Side-chain swaps in a minibinder against a Phytophthora GAF domain

The target came from a Phytophthora GAF domain-containing protein: MPKTAANGSVPDAPIPLNEKDRLAAIARSRIMGLEDASELDMLCNLAASQLDCTISIVTAVTAGQMTVLGSNKEDLRRVTLPREHSFCQHTVMTSTPLLVPHPEADVRFQNINGRTAFDVRCYCGFPIVDEDNTVIGSLLFGNEEVG

The starting design was a 71-residue minibinder: DDDDDEEDDDLIKLLQLFARTLRKQIKRAIKVYEDNGDDDLREFIKALRRAASAVSELVKGIEERRAARRR

Structure prediction before any mutation:
């Protein structure tokens, strides 16, 4: 019997009001089938360089999971986390950027595996939206040092 | 191969959505920058523009490999 969030002290992920539409848009876009595409890794390399960040990832958040579709970090490519352990659980809640300068001090992020697994000291999440302004993915930047 | 062409089409569509999203965020960021003059935001806008340009170059590369397969 698997352990639950009540035993691990990680709260359930928030669910946006348009979750059904969001999941349908992800399915229509077929982005989950693009996990082997090196172009997303190349995008992350260029974006991290342009923003002077150590970590960049492109992700999709499905009903229960966050999947890395591309990254400048080889170890992060094709990684899957439970949705409630990802930074992206909050990026899908709005179509606006999410800035978290100190995730270790933010109650939304301080105890999640995504923060500790990526060793992120600051976080900027950009929702990727379709033609209907529905979030289908995220472009995330993180830095191992403050600033 | 027809499977490679379908995957390239899906990838182009996704990259074009990323570019569209980046351009929308650039527009929003410019509006905020006009309001507060934050130099860090100005540098962020420049970085987003360069990322959007990089997406265009990736699409070109995919289109070129499709053309090469048809020769």
């Amino acid at each position: 019997m698997p352990k639950t969030a009540a035993n691990g002290s990680v709260p359930d992920a928030p669910i946006p009001l348009n979750e059904k539409d969001r999941l349908a848009a992800i399915a229509r876009s077929r982005i989950m089938g693009l996990e082997d595409a090196s172009e997303l890794d190349m995008l992350c390399n260029l974006a991290a360089s342009q923003l002077d960040c150590t970590i960049s990832i492109v992700t999709a958040v499905t009903a229960g999971q966050m999947t890395v579709l591309g990254s400048n970090k080889e170890d992060l490519r094709r990684v899957t986390l439970p949705r409630e352990h990802s930074f992206c659980q909050h990026t899908v809640m709005t179509s606006t950027p999410l800035l978290v300068p100190h995730p270790e001090a933010d109650v939304r992020f301080q105890n999640i595996n995504g923060r500790t697994a990526f060793d992120v000291r600051c976080y900027c999440g950009f929702p990727i939206v379709d033609e209907d302004n529905t979030v289908i993915g995220s472009l995330l930047f993180g830095n191992e040092e403050v600033g | 191969d027809d499977d490679d062409d379908e995957e390239d089409d899906d990838l182009i569509k996704l990259l074009q959505l990323f570019a569209r999203t980046l351009r929308k965020q650039i527009k929003r960021a410019i509006k905020v920058y006009e309001d507060n003059g934050d130099d860090d935001l100005r540098e962020f806008i420049k970085a987003l523009r360069r990322a959007a340009s990089a997406v265009s170059e990736l699409v070109k590369g995919i289109e070129e490999r499709r053309a090469a397969r048809r020769r």

The site was a largely hydrophobic surface, where the target's helical Leu40, Leu43 and Leu51 joined its strand residues Phe126 and Ile128, with charges supplied by Arg30, Glu39, Asp130 and Glu131. The binder laid two helices against it. All structures and outcomes here were computed, not measured, with each effect judged by comparing predicted interfaces.

The first trial changed binder alanine 51 to isoleucine on the second helix, where the alanine had only grazed target Leu43. The swap came out far ahead in the prediction and was kept. Ile51 lay against target Ala47, Gln50 and Leu51, although binder Arg28 left target Thr96. The larger hydrophobic side chain probably filled space that a methyl group had left empty.

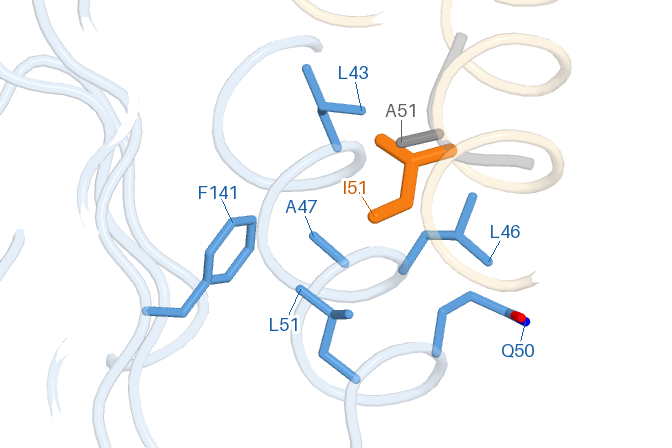
Alanine 51 (gray) to isoleucine (orange), with target residues in blue, including Leu43, Ala47, Gln50 and Leu51. Only one of the repeated predictions is pictured each time, with dashes for its possible hydrogen bonds; some don't hold up in repeat predictions, and the text doesn't count them.

Further along that helix, arginine 65 to isoleucine replaced a residue that formed a salt bridge with target Glu39. This made a far poorer predicted binder and was dropped. No reliable binding arrangement emerged, suggesting that the charge pair helped hold the helix in place.

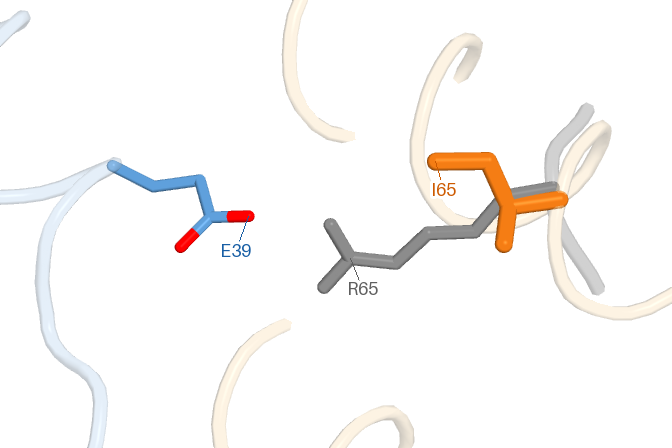
Arginine 65 to isoleucine, with target Glu39.

On the first helix, lysine 24 to alanine shortened a side chain that brushed target Val129 and Asn133. The prediction hardly moved, and the lysine stayed. Ala24 made no lasting contact, so those light touches apparently mattered little.

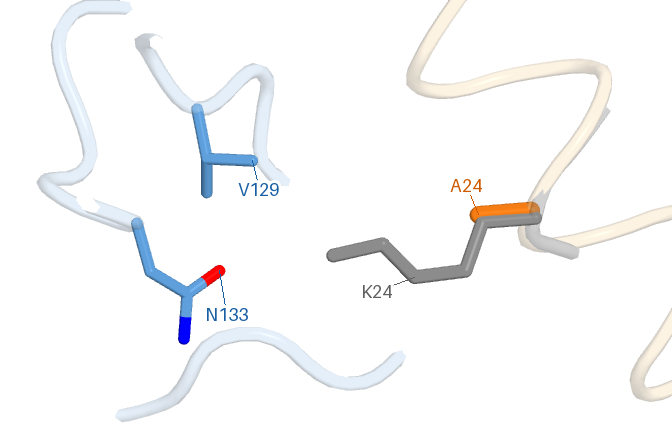
Lysine 24 to alanine, with target Val129 and Asn133.

Binder Leu11, on the first helix, rested against target Leu34, Glu39 and Leu40. Changing leucine 11 to phenylalanine was expected to reduce affinity greatly, and the swap was discarded. The binder could no longer be placed with confidence; perhaps a rigid ring did not fit where the branched leucine had.

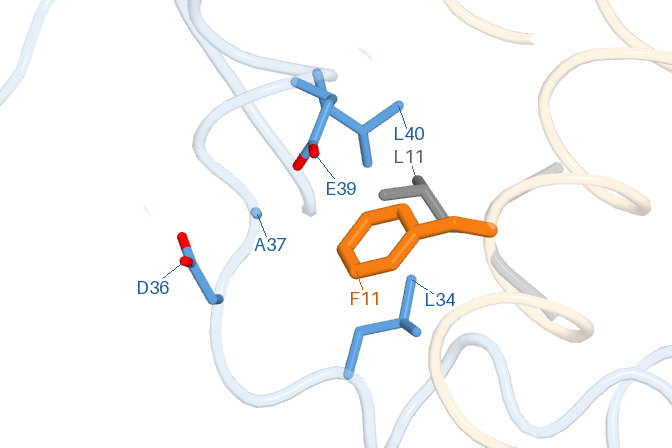
Leucine 11 to phenylalanine, with target Leu34, Ala37, Glu39 and Leu40.

Next came phenylalanine 18 to tryptophan, at a first-helix position nestled among target Leu43, Val58, Ile128 and Leu139. It came out behind in the prediction and was set aside. Trp18 kept those partners, and binder Arg28 regained target Thr96, so the contacts did not explain the loss. The larger ring may have crowded the pocket.

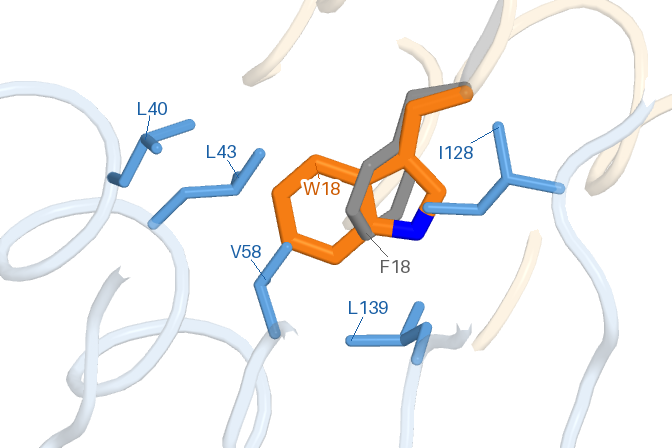
Phenylalanine 18 to tryptophan, with target Leu43, Val58, Ile128 and Leu139.

Arginine 28 to leucine altered a first-helix residue that skimmed target loop residues Thr96 and Pro97. Predicted affinity was essentially unchanged, and the arginine remained. Leu28 found no steady partner, probably leaving its hydrophobic surface unburied.

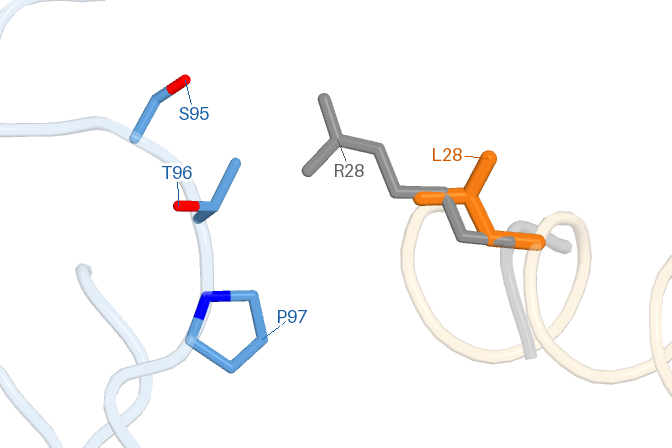
Arginine 28 to leucine, with target Ser95, Thr96 and Pro97.

On the second helix, phenylalanine 44 to arginine replaced a ring that leaned on target Leu51. The result was a poorer predicted binder and was not kept. Arg44 held no stable contact, plausibly because a charged group is a poor companion for leucine.

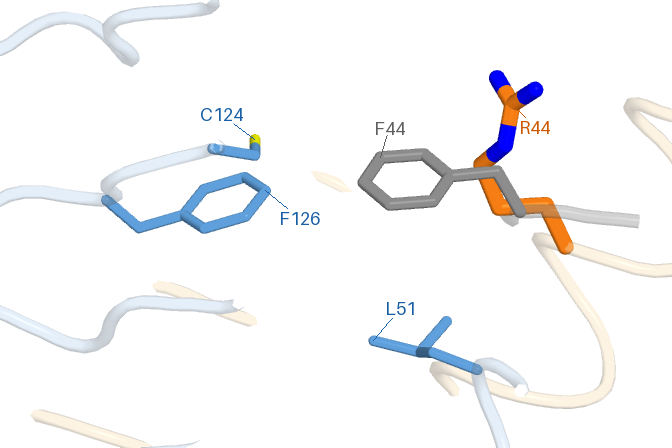
Phenylalanine 44 to arginine, with target Leu51, Cys124 and Phe126.

Binder Thr21, on the first helix, just reached the target strand from Phe126 to Val129. Swapping threonine 21 to leucine was expected to enhance affinity, and it joined Ile51 in the best design so far. Leu21 settled against target Phe126 and Leu139, its longer nonpolar side chain probably suiting that greasy surface. Elsewhere, binder Leu17 gained target Ile128, while binder Gln25 lost target Pro97.

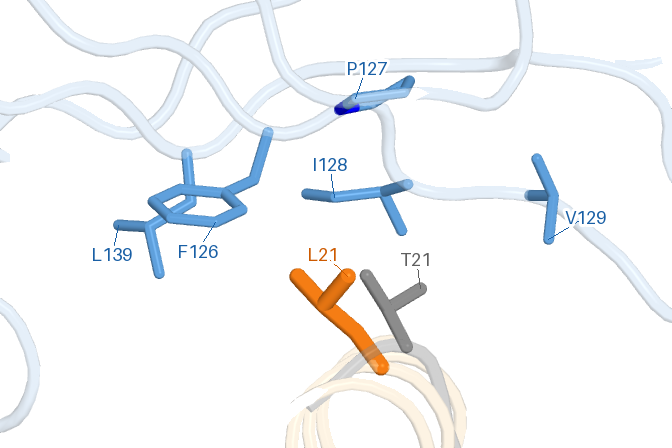
Threonine 21 to leucine, with target Phe126 through Val129 and Leu139.

Valine 55 to tryptophan enlarged a second-helix residue that sat on target Leu43. The design fell far behind in the prediction, so the valine stayed. No trustworthy complex was modelled, possibly because the bulky ring pushed the two helices apart.

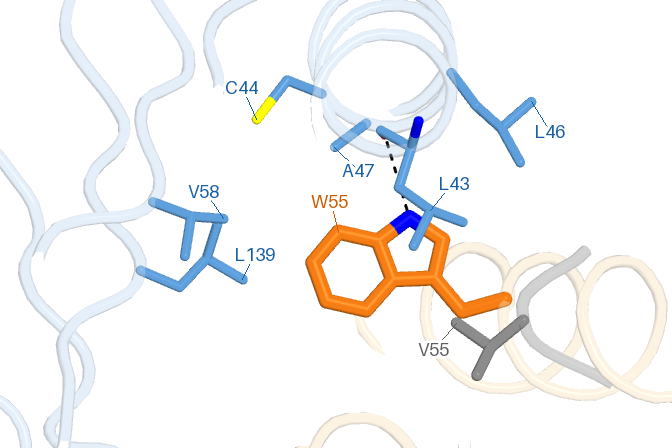
Valine 55 to tryptophan, with target Leu43, Leu46, Val58 and Leu139.

One trial combined leucine 21 to isoleucine, arginine 28 to isoleucine and isoleucine 62 to methionine. Leu21 had engaged target Phe126 and Leu139, Arg28 had grazed target Pro97, and Ile62, on the second helix, had touched target Glu39. Together they gave a much poorer predicted binder, and none was kept. Ile21 only brushed target Pro127 and Val129, Ile28 had no steady partner, and Met62 still met Glu39, while binder Gln25 regained Pro97. Lost packing at position 21 was a plausible cause, but no swap was tested alone.

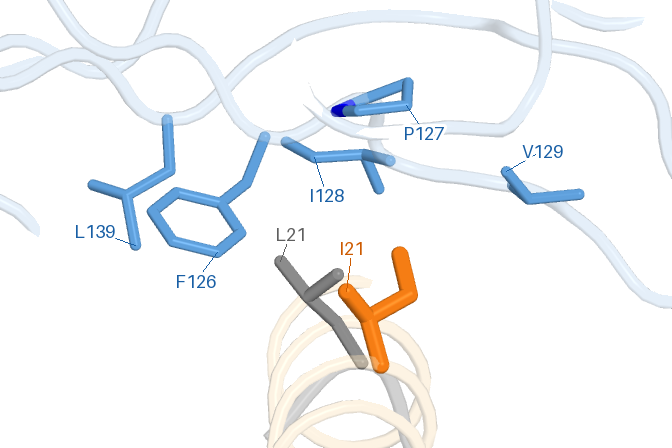
Leucine 21 to isoleucine, with target Phe126, Pro127, Val129 and Leu139.

Another trial combined lysine 13 to arginine and glutamine 25 to glutamate on the first helix with alanine 54 to glycine on the second. Lys13 had lightly touched target Glu131, while Gln25 and Ala54 had rested on target Phe126 and Leu46, respectively. The set came out ahead in the prediction, and all three were carried forward. Arg13 formed a salt bridge with Glu131, Glu25 stayed on Phe126, and Gly54 scarcely reached Leu46. Binder Leu17 and Val55 loosened from target Ile128 and Leu43, respectively. The new charge pair may have outweighed these losses, though its share could not be separated.

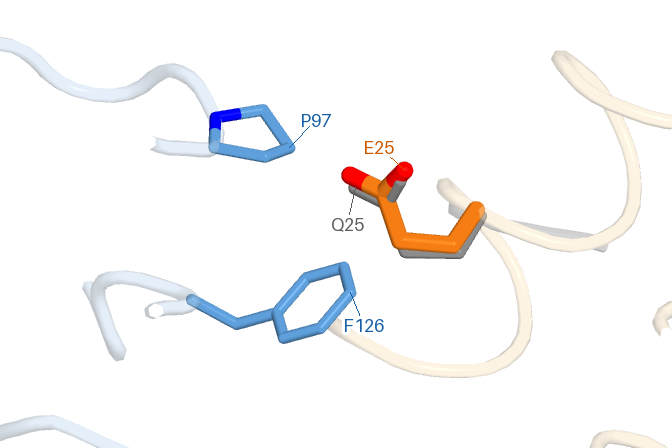
Glutamine 25 to glutamate, with target Pro97 and Phe126.

Binder Arg20, on the first helix, hydrogen-bonded to the backbone of target Asp130. Changing arginine 20 to lysine left the prediction about level and was not adopted. Lys20 made only a glancing contact with Asp130, suggesting that the hydrogen bond contributed little.

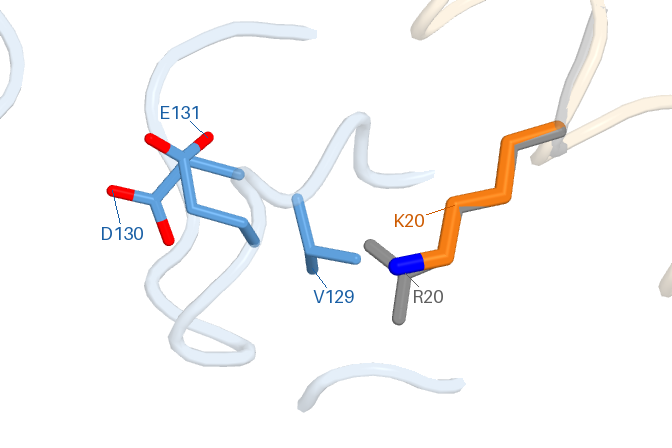
Arginine 20 to lysine, with target Val129, Asp130 and Glu131.

Glutamate 7 to lysine reversed a charge early in the first helix, in faint contact with target Leu34. No real change in affinity was expected, and the glutamate remained. Lys7 merely skimmed target Gly33 and Leu34, neither of which offered a charge, probably explaining the indifference.

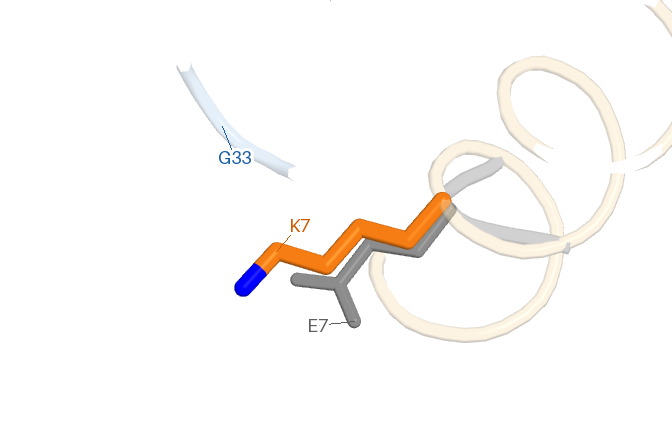
Glutamate 7 to lysine, with target Gly33.

Leucine 14 to glutamate changed a first-helix residue lying against target Ile31 and Leu40. The swap was expected to reduce affinity sharply and was rejected. The binder's placement became uncertain, consistent with the cost of stripping water from a carboxylate to bury it among hydrocarbons.

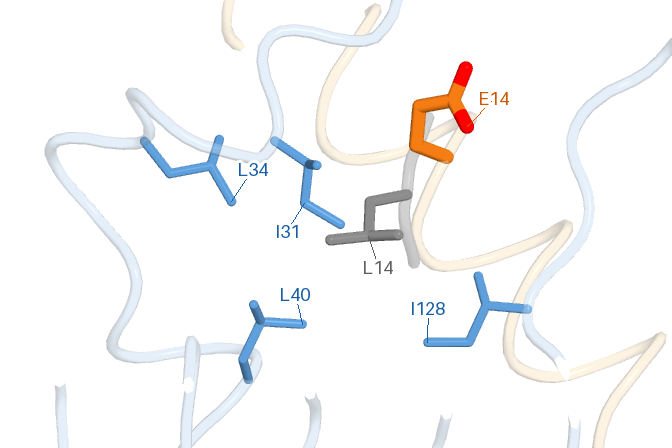
Leucine 14 to glutamate, with target Ile31, Leu34, Leu40 and Ile128.

Valine 55 to tyrosine revisited a position that by then only grazed target Leu43. This was a far poorer predicted binder and was dropped. Tyr55 made no steady contact, although binder Leu17 gained target Ile128 and binder Ile51 gained target Leu46. As with tryptophan, there seemed to be no room for a large ring.

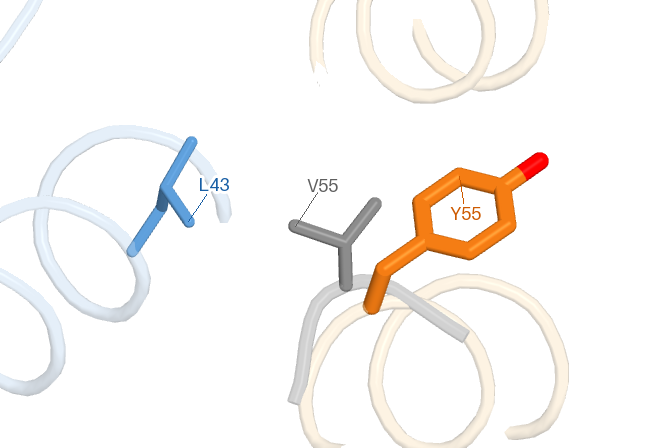
Valine 55 to tyrosine, with target Leu43.

Phenylalanine 18 to isoleucine returned to the ring held among target Leu43, Val58, Ile128 and Leu139. A better predicted binder resulted, becoming the best design so far. Ile18 retained just Leu43 and Ile128, but binder Val55 settled back onto target Leu43 and binder Arg28 onto target Pro97. Given that tryptophan had fared worse, less bulk here may have let both helices sit closer.

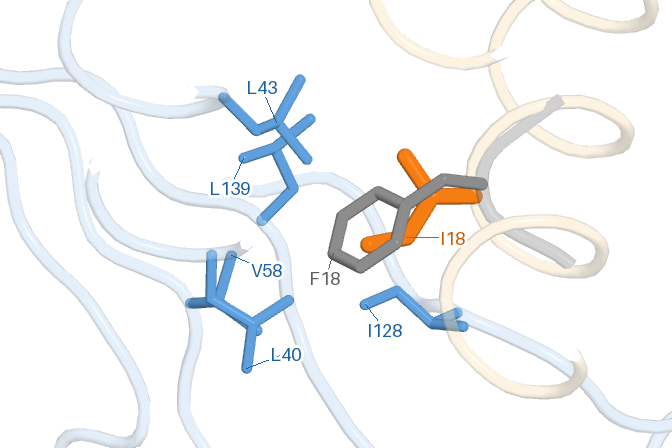
Phenylalanine 18 to isoleucine, with target Leu43, Val58, Ile128 and Leu139.

On the second helix, leucine 48 to glutamine replaced a residue in light contact with target Leu51. It came out behind in the prediction, so the leucine stayed. Gln48 had no lasting partner, and binder Lys24 lost a hydrogen bond to the backbone of target Ser95. The leucine may have supported the binder's own packing, since its slight target contact explained little.

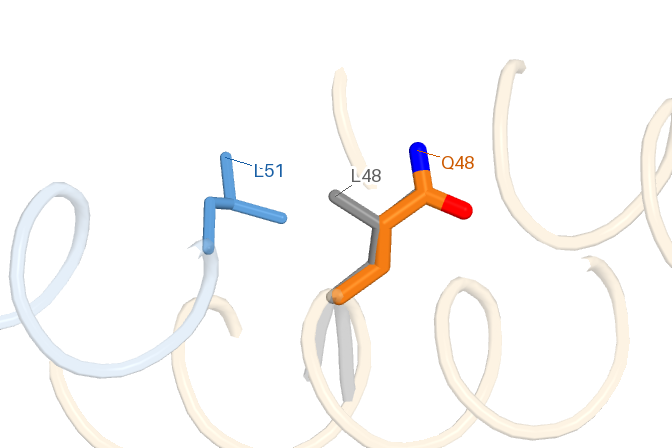
Leucine 48 to glutamine, with target Leu51.

Alanine 52 to valine enlarged a second-helix residue with no regular target contact. Predicted affinity stayed about the same, and the swap was left out. Val52 also stayed clear of the target. Binder Ile18 gained target Val58, while binder Lys24 and Arg28 lost target Ser95 and Pro97, shifts that perhaps cancelled.

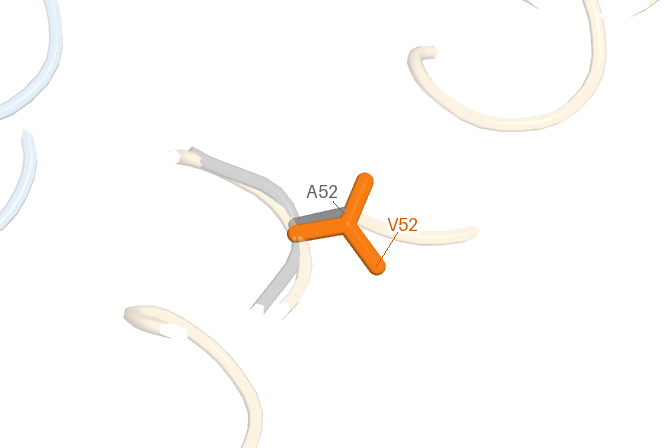
Alanine 52 to valine, with no target residue near enough to draw.

The best design overall carried Arg13, Ile18, Leu21, Glu25, Ile51 and Gly54, and finished far ahead of the start with a confidently predicted interface: DDDDDEEDDDLIRLLQLIARLLRKEIKRAIKVYEDNGDDDLREFIKALRRIASGVSELVKGIEERRAARRR

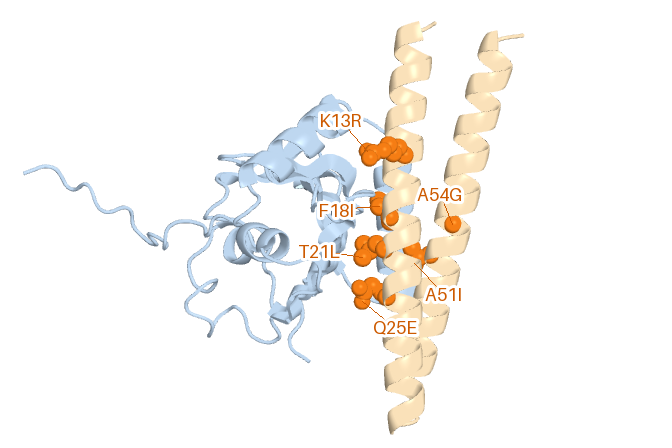
The whole final complex, with the target pale blue, the binder pale orange and side chains that differ from the start as orange spheres.

Against this target, the predictions favored medium-sized aliphatic side chains at the heart of the interface. On the binder's first helix, Leu11 and Leu14 covered the patch around target Leu40, Ile18 met target Leu43 and Ile128, and Leu21 reached target Phe126 and Leu139. On the second, Phe44 and Ile51 covered target Leu51, with leucine preferred at 48 and a compact valine at 55. Around this core, the predictions favored binder Arg65 paired with target Glu39 and, less certainly, binder Arg13 with target Glu131. Binder positions 7, 20, 24, 28 and 52 tolerated the single swaps tried. The changes to avoid were added aromatic bulk at binder positions 11, 18 and 55, charged or polar side chains at 14, 44 and 48, and loss of the salt bridge at 65.